User: At the centre of this site is an aspartate on a target loop, with more acidic residues just along the chain. The target is a Crinkler effector N-terminal domain-containing protein from Glomeraceae: MPVAILGTQIVLWCFDVRNNSKFKVVIGDGNDIDDLKEAIKEKRRPRYDAFASDELKLWRVNTDQAISEDLLNDELKDTAKTIGETFRGVQGGNIRVVVRAPDTGESQQVYST

The starting binder is a helical minibinder of 85 residues: SYEEVLRILAALPGFERYREEFLRAVRRGDLKEMIAVNMRALNEMRRRISAGEGDEEELRRALKRIKRVQHGIVMRYKREQAAAQ

Computed backbone of the complex, before any changes:
Amino acid sequence: MPVAILGTQIVLWCFDVRNNSKFKVVIGDGNDIDDLKEAIKEKRRPRYDAFASDELKLWRVNTDQAISEDLLNDELKDTAKTIGETFRGVQGGNIRVVVRAPDTGESQQVYST
Amino acid sequence: SYEEVLRILAALPGFERYREEFLRAVRRGDLKEMIAVNMRALNEMRRRISAGEGDEEELRRALKRIKRVQHGIVMRYKREQAAAQ
């Protein structure tokens, strides 16, 4: 189901760490992180078709530079939080969201220790 | 459906005012107000989840179901605006 824009429209620049690609997502400040995951999945179809939206991991960042693991310290874990309370003062082309899909088999791999 | 929204809002403690406002907006056919009321109700559910207030599982279930209806209302609103041109 497509995500309807709720509230004031904003543009979030996102970066997919699996393929080093930048893309933008249009979303409302009244939408929540769960909606954002759905919007990312819709924007990147068919790339994430093998995964449920809740399998995407998102981090909040604010950078115009290359993405490194050092920037991934603020994972957006509470999917009920709104975009508006998560991203304030969104302007320009800085990347604000880093997206990581599971590895192929990451959620399907059985790992005994 | 709008009936599902009304039922959910009636069942959640402290949400009766949103139920009443949503019902009034439905009776007036005021899609913009229906969207606004639901937005306020969803935001209160989010606040309670974040604050650890109430039954989190019930709130998350209600949030998901009402969001689904809300997205449909927004889509209908946009279609009706386009048709009025």
């Amino acid at each position: 189901m497509p995500v309807a824009i709720l509230g004031t429209q904003i543009v979030l620049w996102c970066f997919d760490v699996r393929n080093n690609s930048k893309f933008k997502v249009v979303i409302g400040d009244g939408n929540d992180i769960d909606d954002l995951k759905e919007a990312i999945k819709e924007k990147r179809r068919p790339r994430y078709d093998a995964f449920a939206s809740d399998e995407l991991k998102l981090w909040r960042v604010n950078t115009d530079q290359a993405i490194s693991e050092d920037l991934l310290n603020d994972e957006l874990k509470d999917t009920a939080k709104t975009i508006g309370e998560t991203f304030r003062g969104v302007q320009g082309g800085n990347i604000r969201v880093v997206v990581r899909a599971p590895d192929t088999g990451e959620s399907q791999q059985v790992y005994s220790t | 459906s709008y009936e599902e929204v009304l039922r959910i809002l009636a069942a959640l403690p402290g949400f009766e005012r949103y139920r009443e406002e949503f019902l009034r907006a439905v009776r007036r056919g005021d899609l913009k107000e229906m969207i606004a009321v639901n937005m306020r109700a969803l935001n209160e559910m989010r606040r309670r989840i974040s604050a650890g207030e109430g039954d989190e599982e019930e709130l998350r279930r209600a949030l998901k179901r009402i969001k689904r209806v809300q997205h449909g209302i927004v889509m209908r609103y946009k279609r009706e605006q386009a048709a009025a041109q």

What holds them together?

Advisor: That aspartate is the target's Asp32. Binder Arg46 and Lys67 pair with it, while Met39, His71, Val74 and Met75 lie against the target's N-terminal stretch. All structures and outcomes here are computed, not measured.

User: Verdict on Ile49Leu/Leu63Ala/Val74Pro? Ile49 grazes target Ala80, Leu63 grazes Asp32 and Ala80, and Val74 rests on Ala4.

Advisor: Strongly detrimental in the prediction, with no reliable placement of the binder. Proline probably disrupts helix 4, though the changes aren't separated.

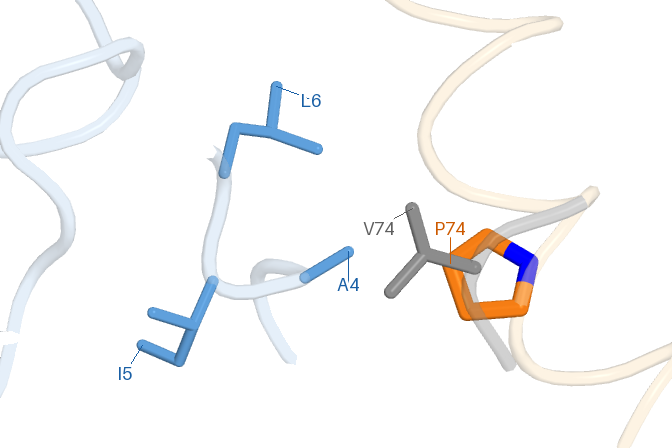
Val74Pro near target Ala4, Ile5 and Leu6, with the old side chain gray, the new one orange and target residues blue. In every panel, a dashed line is a polar contact in that particular model; the discussion ignores those that don't recur across predictions.

User: Met39 sits against target Leu6, and Arg60 forms a salt bridge with target Asp78. Can Met39Phe/Arg60Trp out-bind the starting design?

Advisor: No, it is predicted to fall far short, and its position is uncertain. Tryptophan cannot keep the salt bridge, and either new ring might crowd the interface.

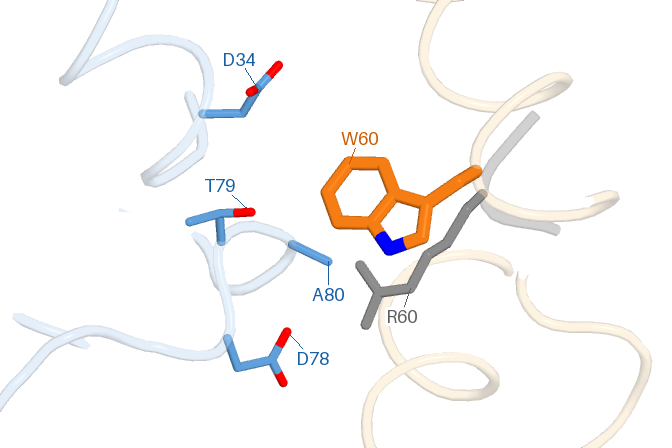
Arg60Trp with target Asp34, Asp78, Thr79 and Ala80.

User: How is binding affected by Lys78Glu? This binder lysine, on helix 4, only brushes target Ile5.

Advisor: Positively, in the model, making this the best design so far. The glutamate has no lasting contact with the target, so the contacts don't explain the gain.

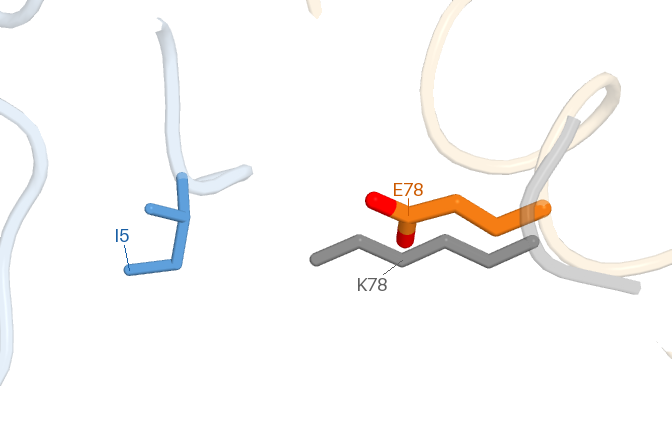
Lys78Glu beside target Ile5.

User: Is Arg46Glu/Met75Leu deleterious? Arg46, on helix 3, pairs with target Asp32, lies against Ala80 and Thr82, and hydrogen-bonds to Ala80's backbone. Met75 covers target Pro2 and Ala4.

Advisor: Yes, severely so by prediction, and no dependable complex emerges. Placing a negative charge opposite Asp32 seems likelier to be responsible than the milder leucine swap.

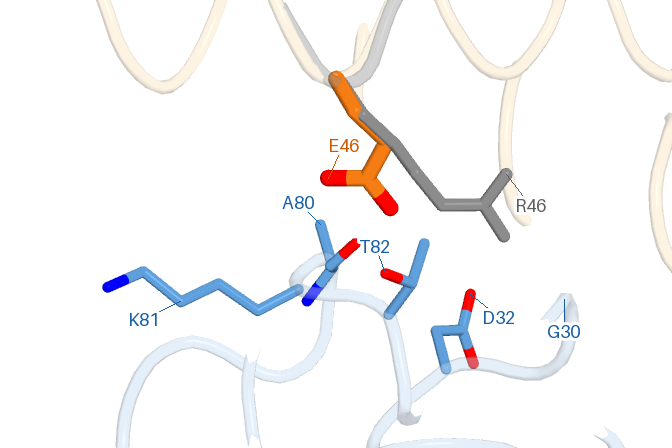
Arg46Glu, laid onto the earlier pose, near target Asp32, Ala80 and Thr82.

User: Is His71Phe/Met75Arg predicted to improve on the best design so far? There, His71 touches target Val3 and Ala4, and Met75 touches Pro2 and Ala4.

Advisor: Yes, a large predicted improvement, and both changes carry forward. Phe71 reaches target Leu6 as well as Val3 and Ala4. Arg75 keeps the methionine's contacts and hydrogen-bonds to Pro2's backbone. A nonpolar ring plausibly suits these greasy residues better than histidine, but either change could contribute.

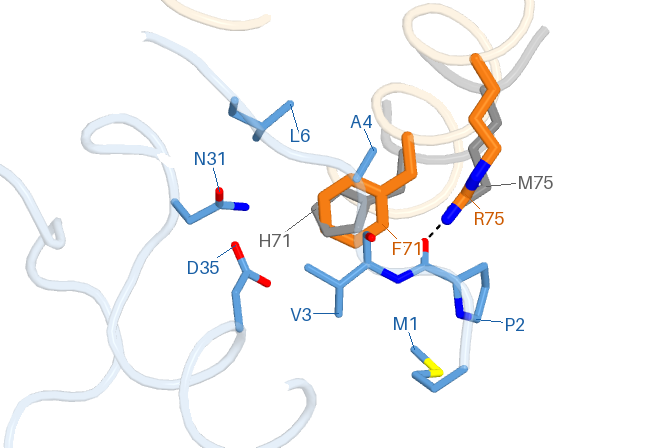
His71Phe/Met75Arg with target Pro2, Val3, Ala4 and Leu6.

User: Verdict on Arg48Lys/Phe71Ser/Arg75Phe? Arg48 has no regular target partner, while Phe71 and Arg75 make the contacts just described.

Advisor: Heavily detrimental, as computed. Lys48 stays out of contact, Ser71 merely skims target Ala4, and Phe75 lies on Pro2 and Ala4 without the hydrogen bond. Binder Lys67 also stops packing against target Asp35. Losing the ring at 71 may matter most.

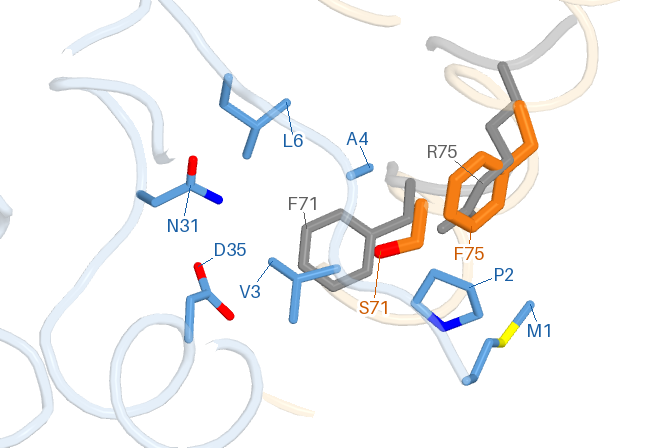
Arg75Phe and Phe71Ser with target Pro2, Val3, Ala4 and Leu6.

User: Can Phe71Ser alone, replacing the ring over target Val3, Ala4 and Leu6, out-bind the best design so far?

Advisor: No, its predicted binding falls far short. Serine hardly reaches Ala4, and Lys67 again loses its packing on Asp35. This change suffices for a large loss, presumably because a small polar side chain leaves the hydrophobic patch uncovered.

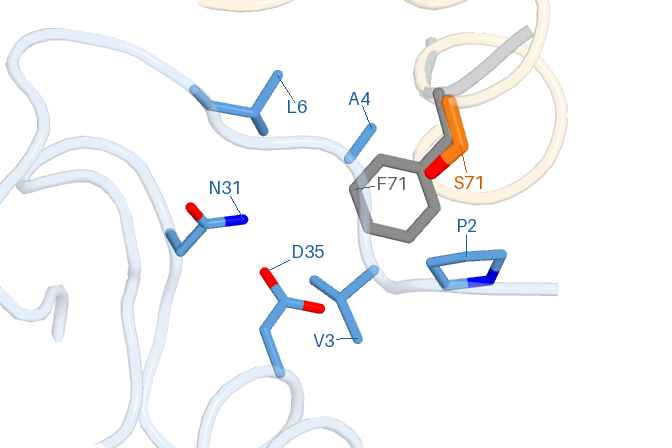
Phe71Ser facing target Val3, Ala4 and Leu6.

User: How is binding affected by Phe15Met/Ile66Val/Phe71Ser? Of these, only Phe71 consistently touches the target, on that same patch.

Advisor: Very negatively, the model suggests. Met15 and Val66 make no steady target contacts, Ser71 grazes Ala4, and Lys67's packing on Asp35 goes. Arg75 picks up target Met1, which apparently cannot make up for the missing ring.

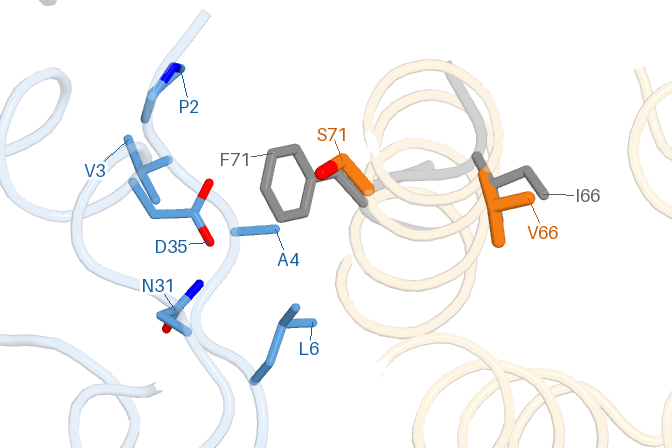
Phe71Ser and Ile66Val, with target Val3, Ala4, Leu6 and Asp35.

User: Is Glu4Val/Asn38Leu/Arg75Phe deleterious? Binder Glu4 and Asn38, on helices 1 and 3, lack steady target contacts. Arg75 rests on target Pro2 and Ala4 and bonds to Pro2's backbone.

Advisor: No, it is predicted to be advantageous and becomes the best design so far. Phe75 gives up the hydrogen bond but covers Pro2, Val3 and Ala4. With Phe71 present, a second ring may extend the nonpolar surface usefully. Val4 and Leu38 don't engage the target but could help indirectly, so the credit is unresolved.

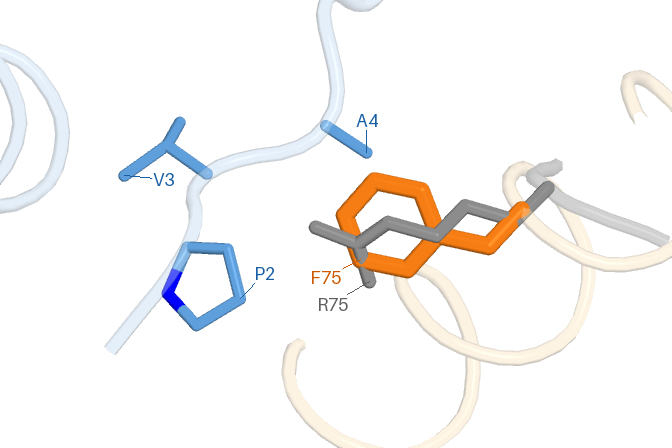
Arg75Phe against target Pro2, Val3 and Ala4.

User: Is Lys67Arg expected to be an improvement? This helix 4 lysine lies against target Asp32 and forms salt bridges with Asp32, Asp34 and Asp35.

Advisor: No, a big step backward in the prediction. Arginine keeps those salt bridges, while its packing shifts from Asp32 to Asp35. That hardly explains so large a loss, though lysine's compact tip may fit among the aspartates better than a broad guanidinium group.

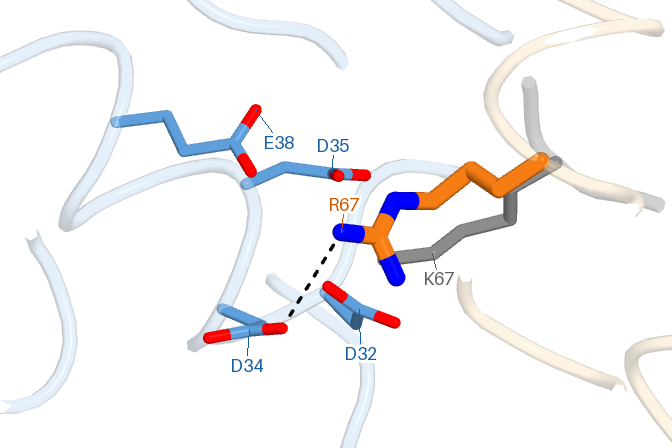
Lys67Arg with target Asp32, Asp34, Asp35 and Glu38.

User: Verdict on Arg60Val/Lys67Arg? Arg60 pairs with target Asp78, and Lys67 with the aspartate cluster.

Advisor: Markedly detrimental by prediction, and this time the binder has no convincing position. Lys67Arg alone still has one, so losing the Asp78 salt bridge may add to the damage.

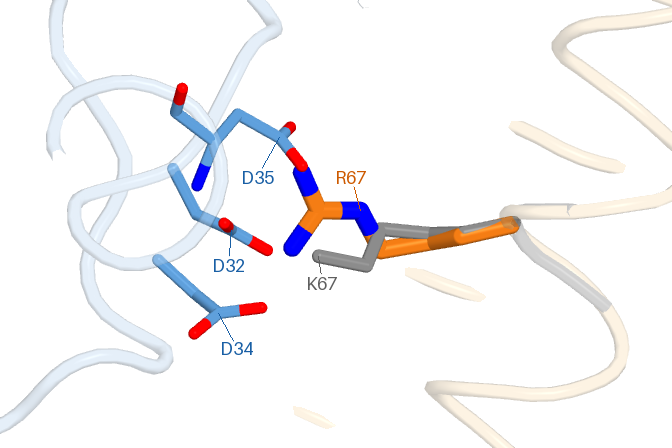
Lys67Arg, laid onto the earlier pose, with target Asp32, Asp34 and Asp35.

User: Can Arg46Phe/Ser50Asn/Phe71Gly out-bind the best design so far? Arg46 holds target Asp32, Ala80 and Thr82, Ser50 brushes Asp78, and Phe71 covers Val3, Ala4 and Leu6.

Advisor: No, it is computed to fall well short, without a trustworthy arrangement. Removing both a charge pair and the ring at 71 probably weakens the polar and nonpolar parts of the interface together.

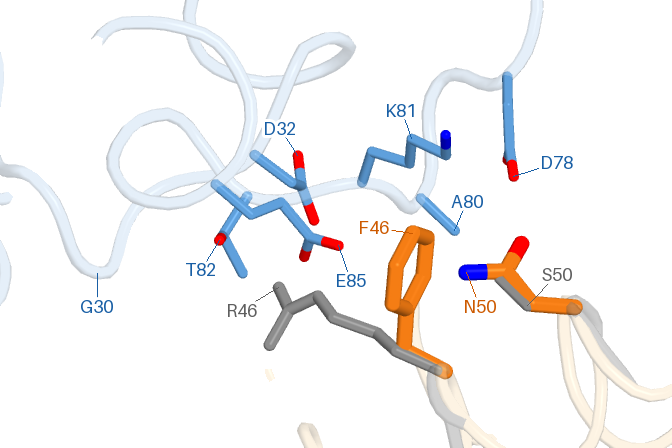
Arg46Phe and Ser50Asn, laid onto the earlier pose, near target Asp32, Asp78, Ala80 and Thr82.

User: How is binding affected by Arg46Tyr/Ser50Asn/Lys67Arg? Arg46 and Lys67 share target Asp32, and Ser50 lightly touches Asp78.

Advisor: Very negatively in the prediction, with the placement unresolved. Tyrosine can donate a hydrogen bond but has no positive charge for Asp32, which likely compounds the cost of Lys67Arg.

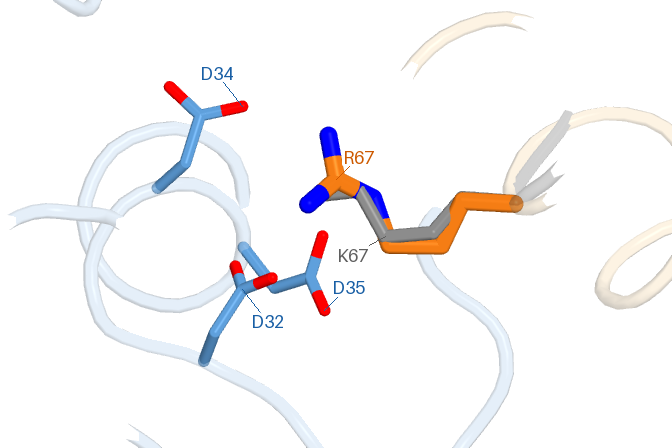
Lys67Arg, laid onto the earlier pose, beside target Asp32, Asp34 and Asp35.

User: Is Leu63Phe/Lys67His/Val74Ile deleterious? Leu63 skims target Asp32 and Ala80, Lys67 bridges the aspartates, and Val74 sits on Ala4.

Advisor: Yes, it is predicted to be highly deleterious, and no clear binding mode appears. Histidine is shorter than lysine and mostly uncharged, so it probably serves the aspartates poorly. The added bulk at 63 and 74 may also count.

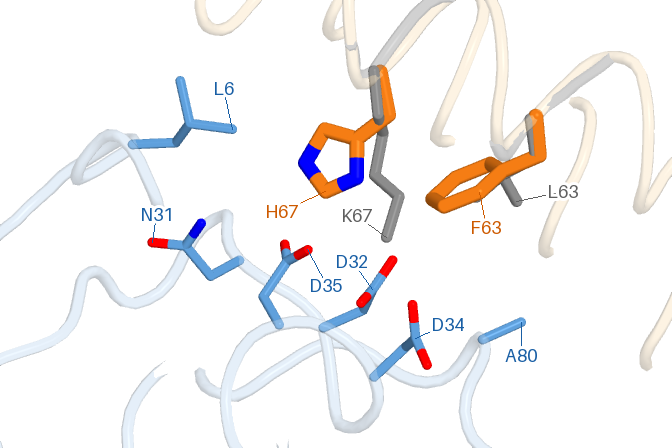
Lys67His and Leu63Phe, laid onto the earlier pose, with target Asp32, Asp34, Asp35 and Ala80.

User: Is Asn43His/Lys67Tyr/Phe71Ser predicted to be an improvement? Asn43 just reaches target Thr82, Lys67 meets the aspartates, and Phe71 lies on the N-terminal patch.

Advisor: No, a major predicted step backward, with no credible docking. Phe71Ser is already costly alone, and tyrosine at 67 cannot form salt bridges. His43's role is unknown.

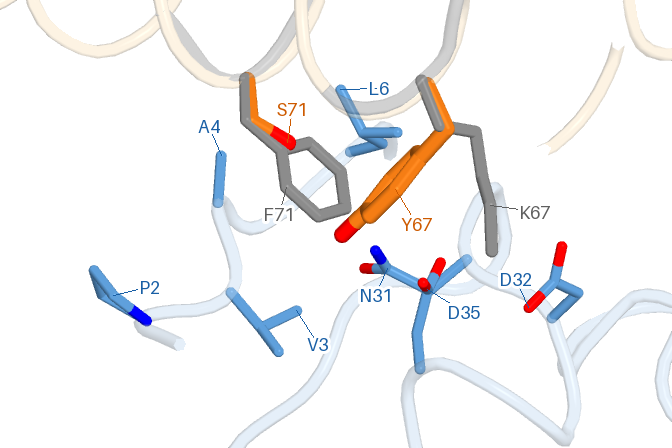
Lys67Tyr and Phe71Ser, laid onto the earlier pose, with target Val3, Ala4, Leu6, Asp32 and Asp35.

User: Verdict on Met39His/Arg46Asn/Leu63Trp? Met39 touches target Leu6, Arg46 engages Asp32, Ala80 and Thr82, and Leu63 grazes Asp32 and Ala80.

Advisor: Sharply detrimental in the model, leaving the binder's position in doubt. Asparagine lacks arginine's reach and charge, histidine is a more polar partner for Leu6, and tryptophan may crowd Asp32. Any of these could be responsible.

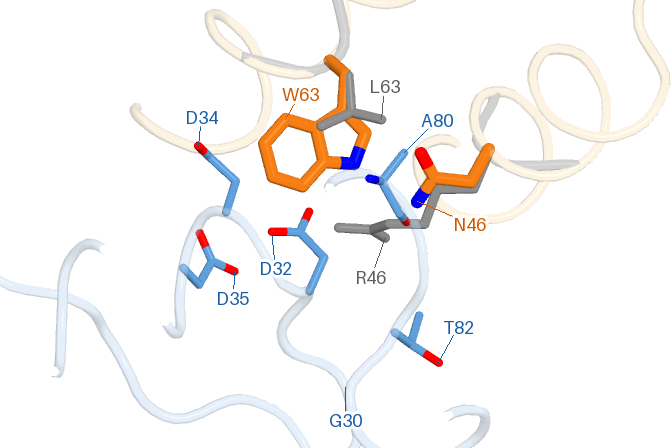
Arg46Asn and Leu63Trp, laid onto the earlier pose, near target Asp32, Ala80 and Thr82.

User: Which design comes out best overall?

Advisor: The one carrying Glu4Val/Asn38Leu/His71Phe/Met75Phe/Lys78Glu, which has a confidently modelled interface and is predicted to bind far better than the start: SYEVVLRILAALPGFERYREEFLRAVRRGDLKEMIAVLMRALNEMRRRISAGEGDEEELRRALKRIKRVQFGIVFRYEREQAAAQ

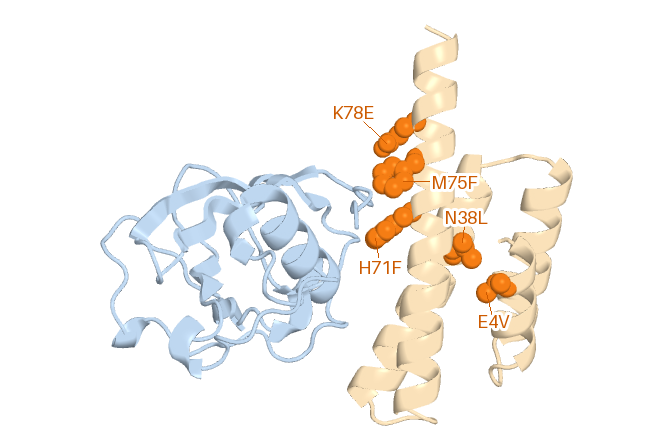
The whole final complex, with the target pale blue, the binder pale orange and side chains that differ from the start as orange spheres.

User: So what does this target want from a binder?

Advisor: The predictions favor positive charges at the acidic residues and hydrophobic cover for the N-terminal stretch. Binder Lys67 serves target Asp32, Asp34 and Asp35, and even arginine is a poor substitute. Arg46 pairs with Asp32 and bonds to Ala80's backbone, and Arg60 pairs with Asp78. Every mutant replacing either arginine fares far worse, though always with other changes present.

On the nonpolar side, they favor a large hydrophobic side chain at binder position 71, here phenylalanine, over target Val3, Ala4 and Leu6. Position 75 is more tolerant, with arginine and phenylalanine each appearing in improved designs. Met39 and Gln70 lie against target Leu6, and Val74 against Ala4.

The clearest things to avoid are shrinking Phe71 to serine and replacing Lys67. On less direct evidence, the predictions also disfavor acidic or neutral residues at 46 and 60, bulky rings at 63, and proline within helix 4.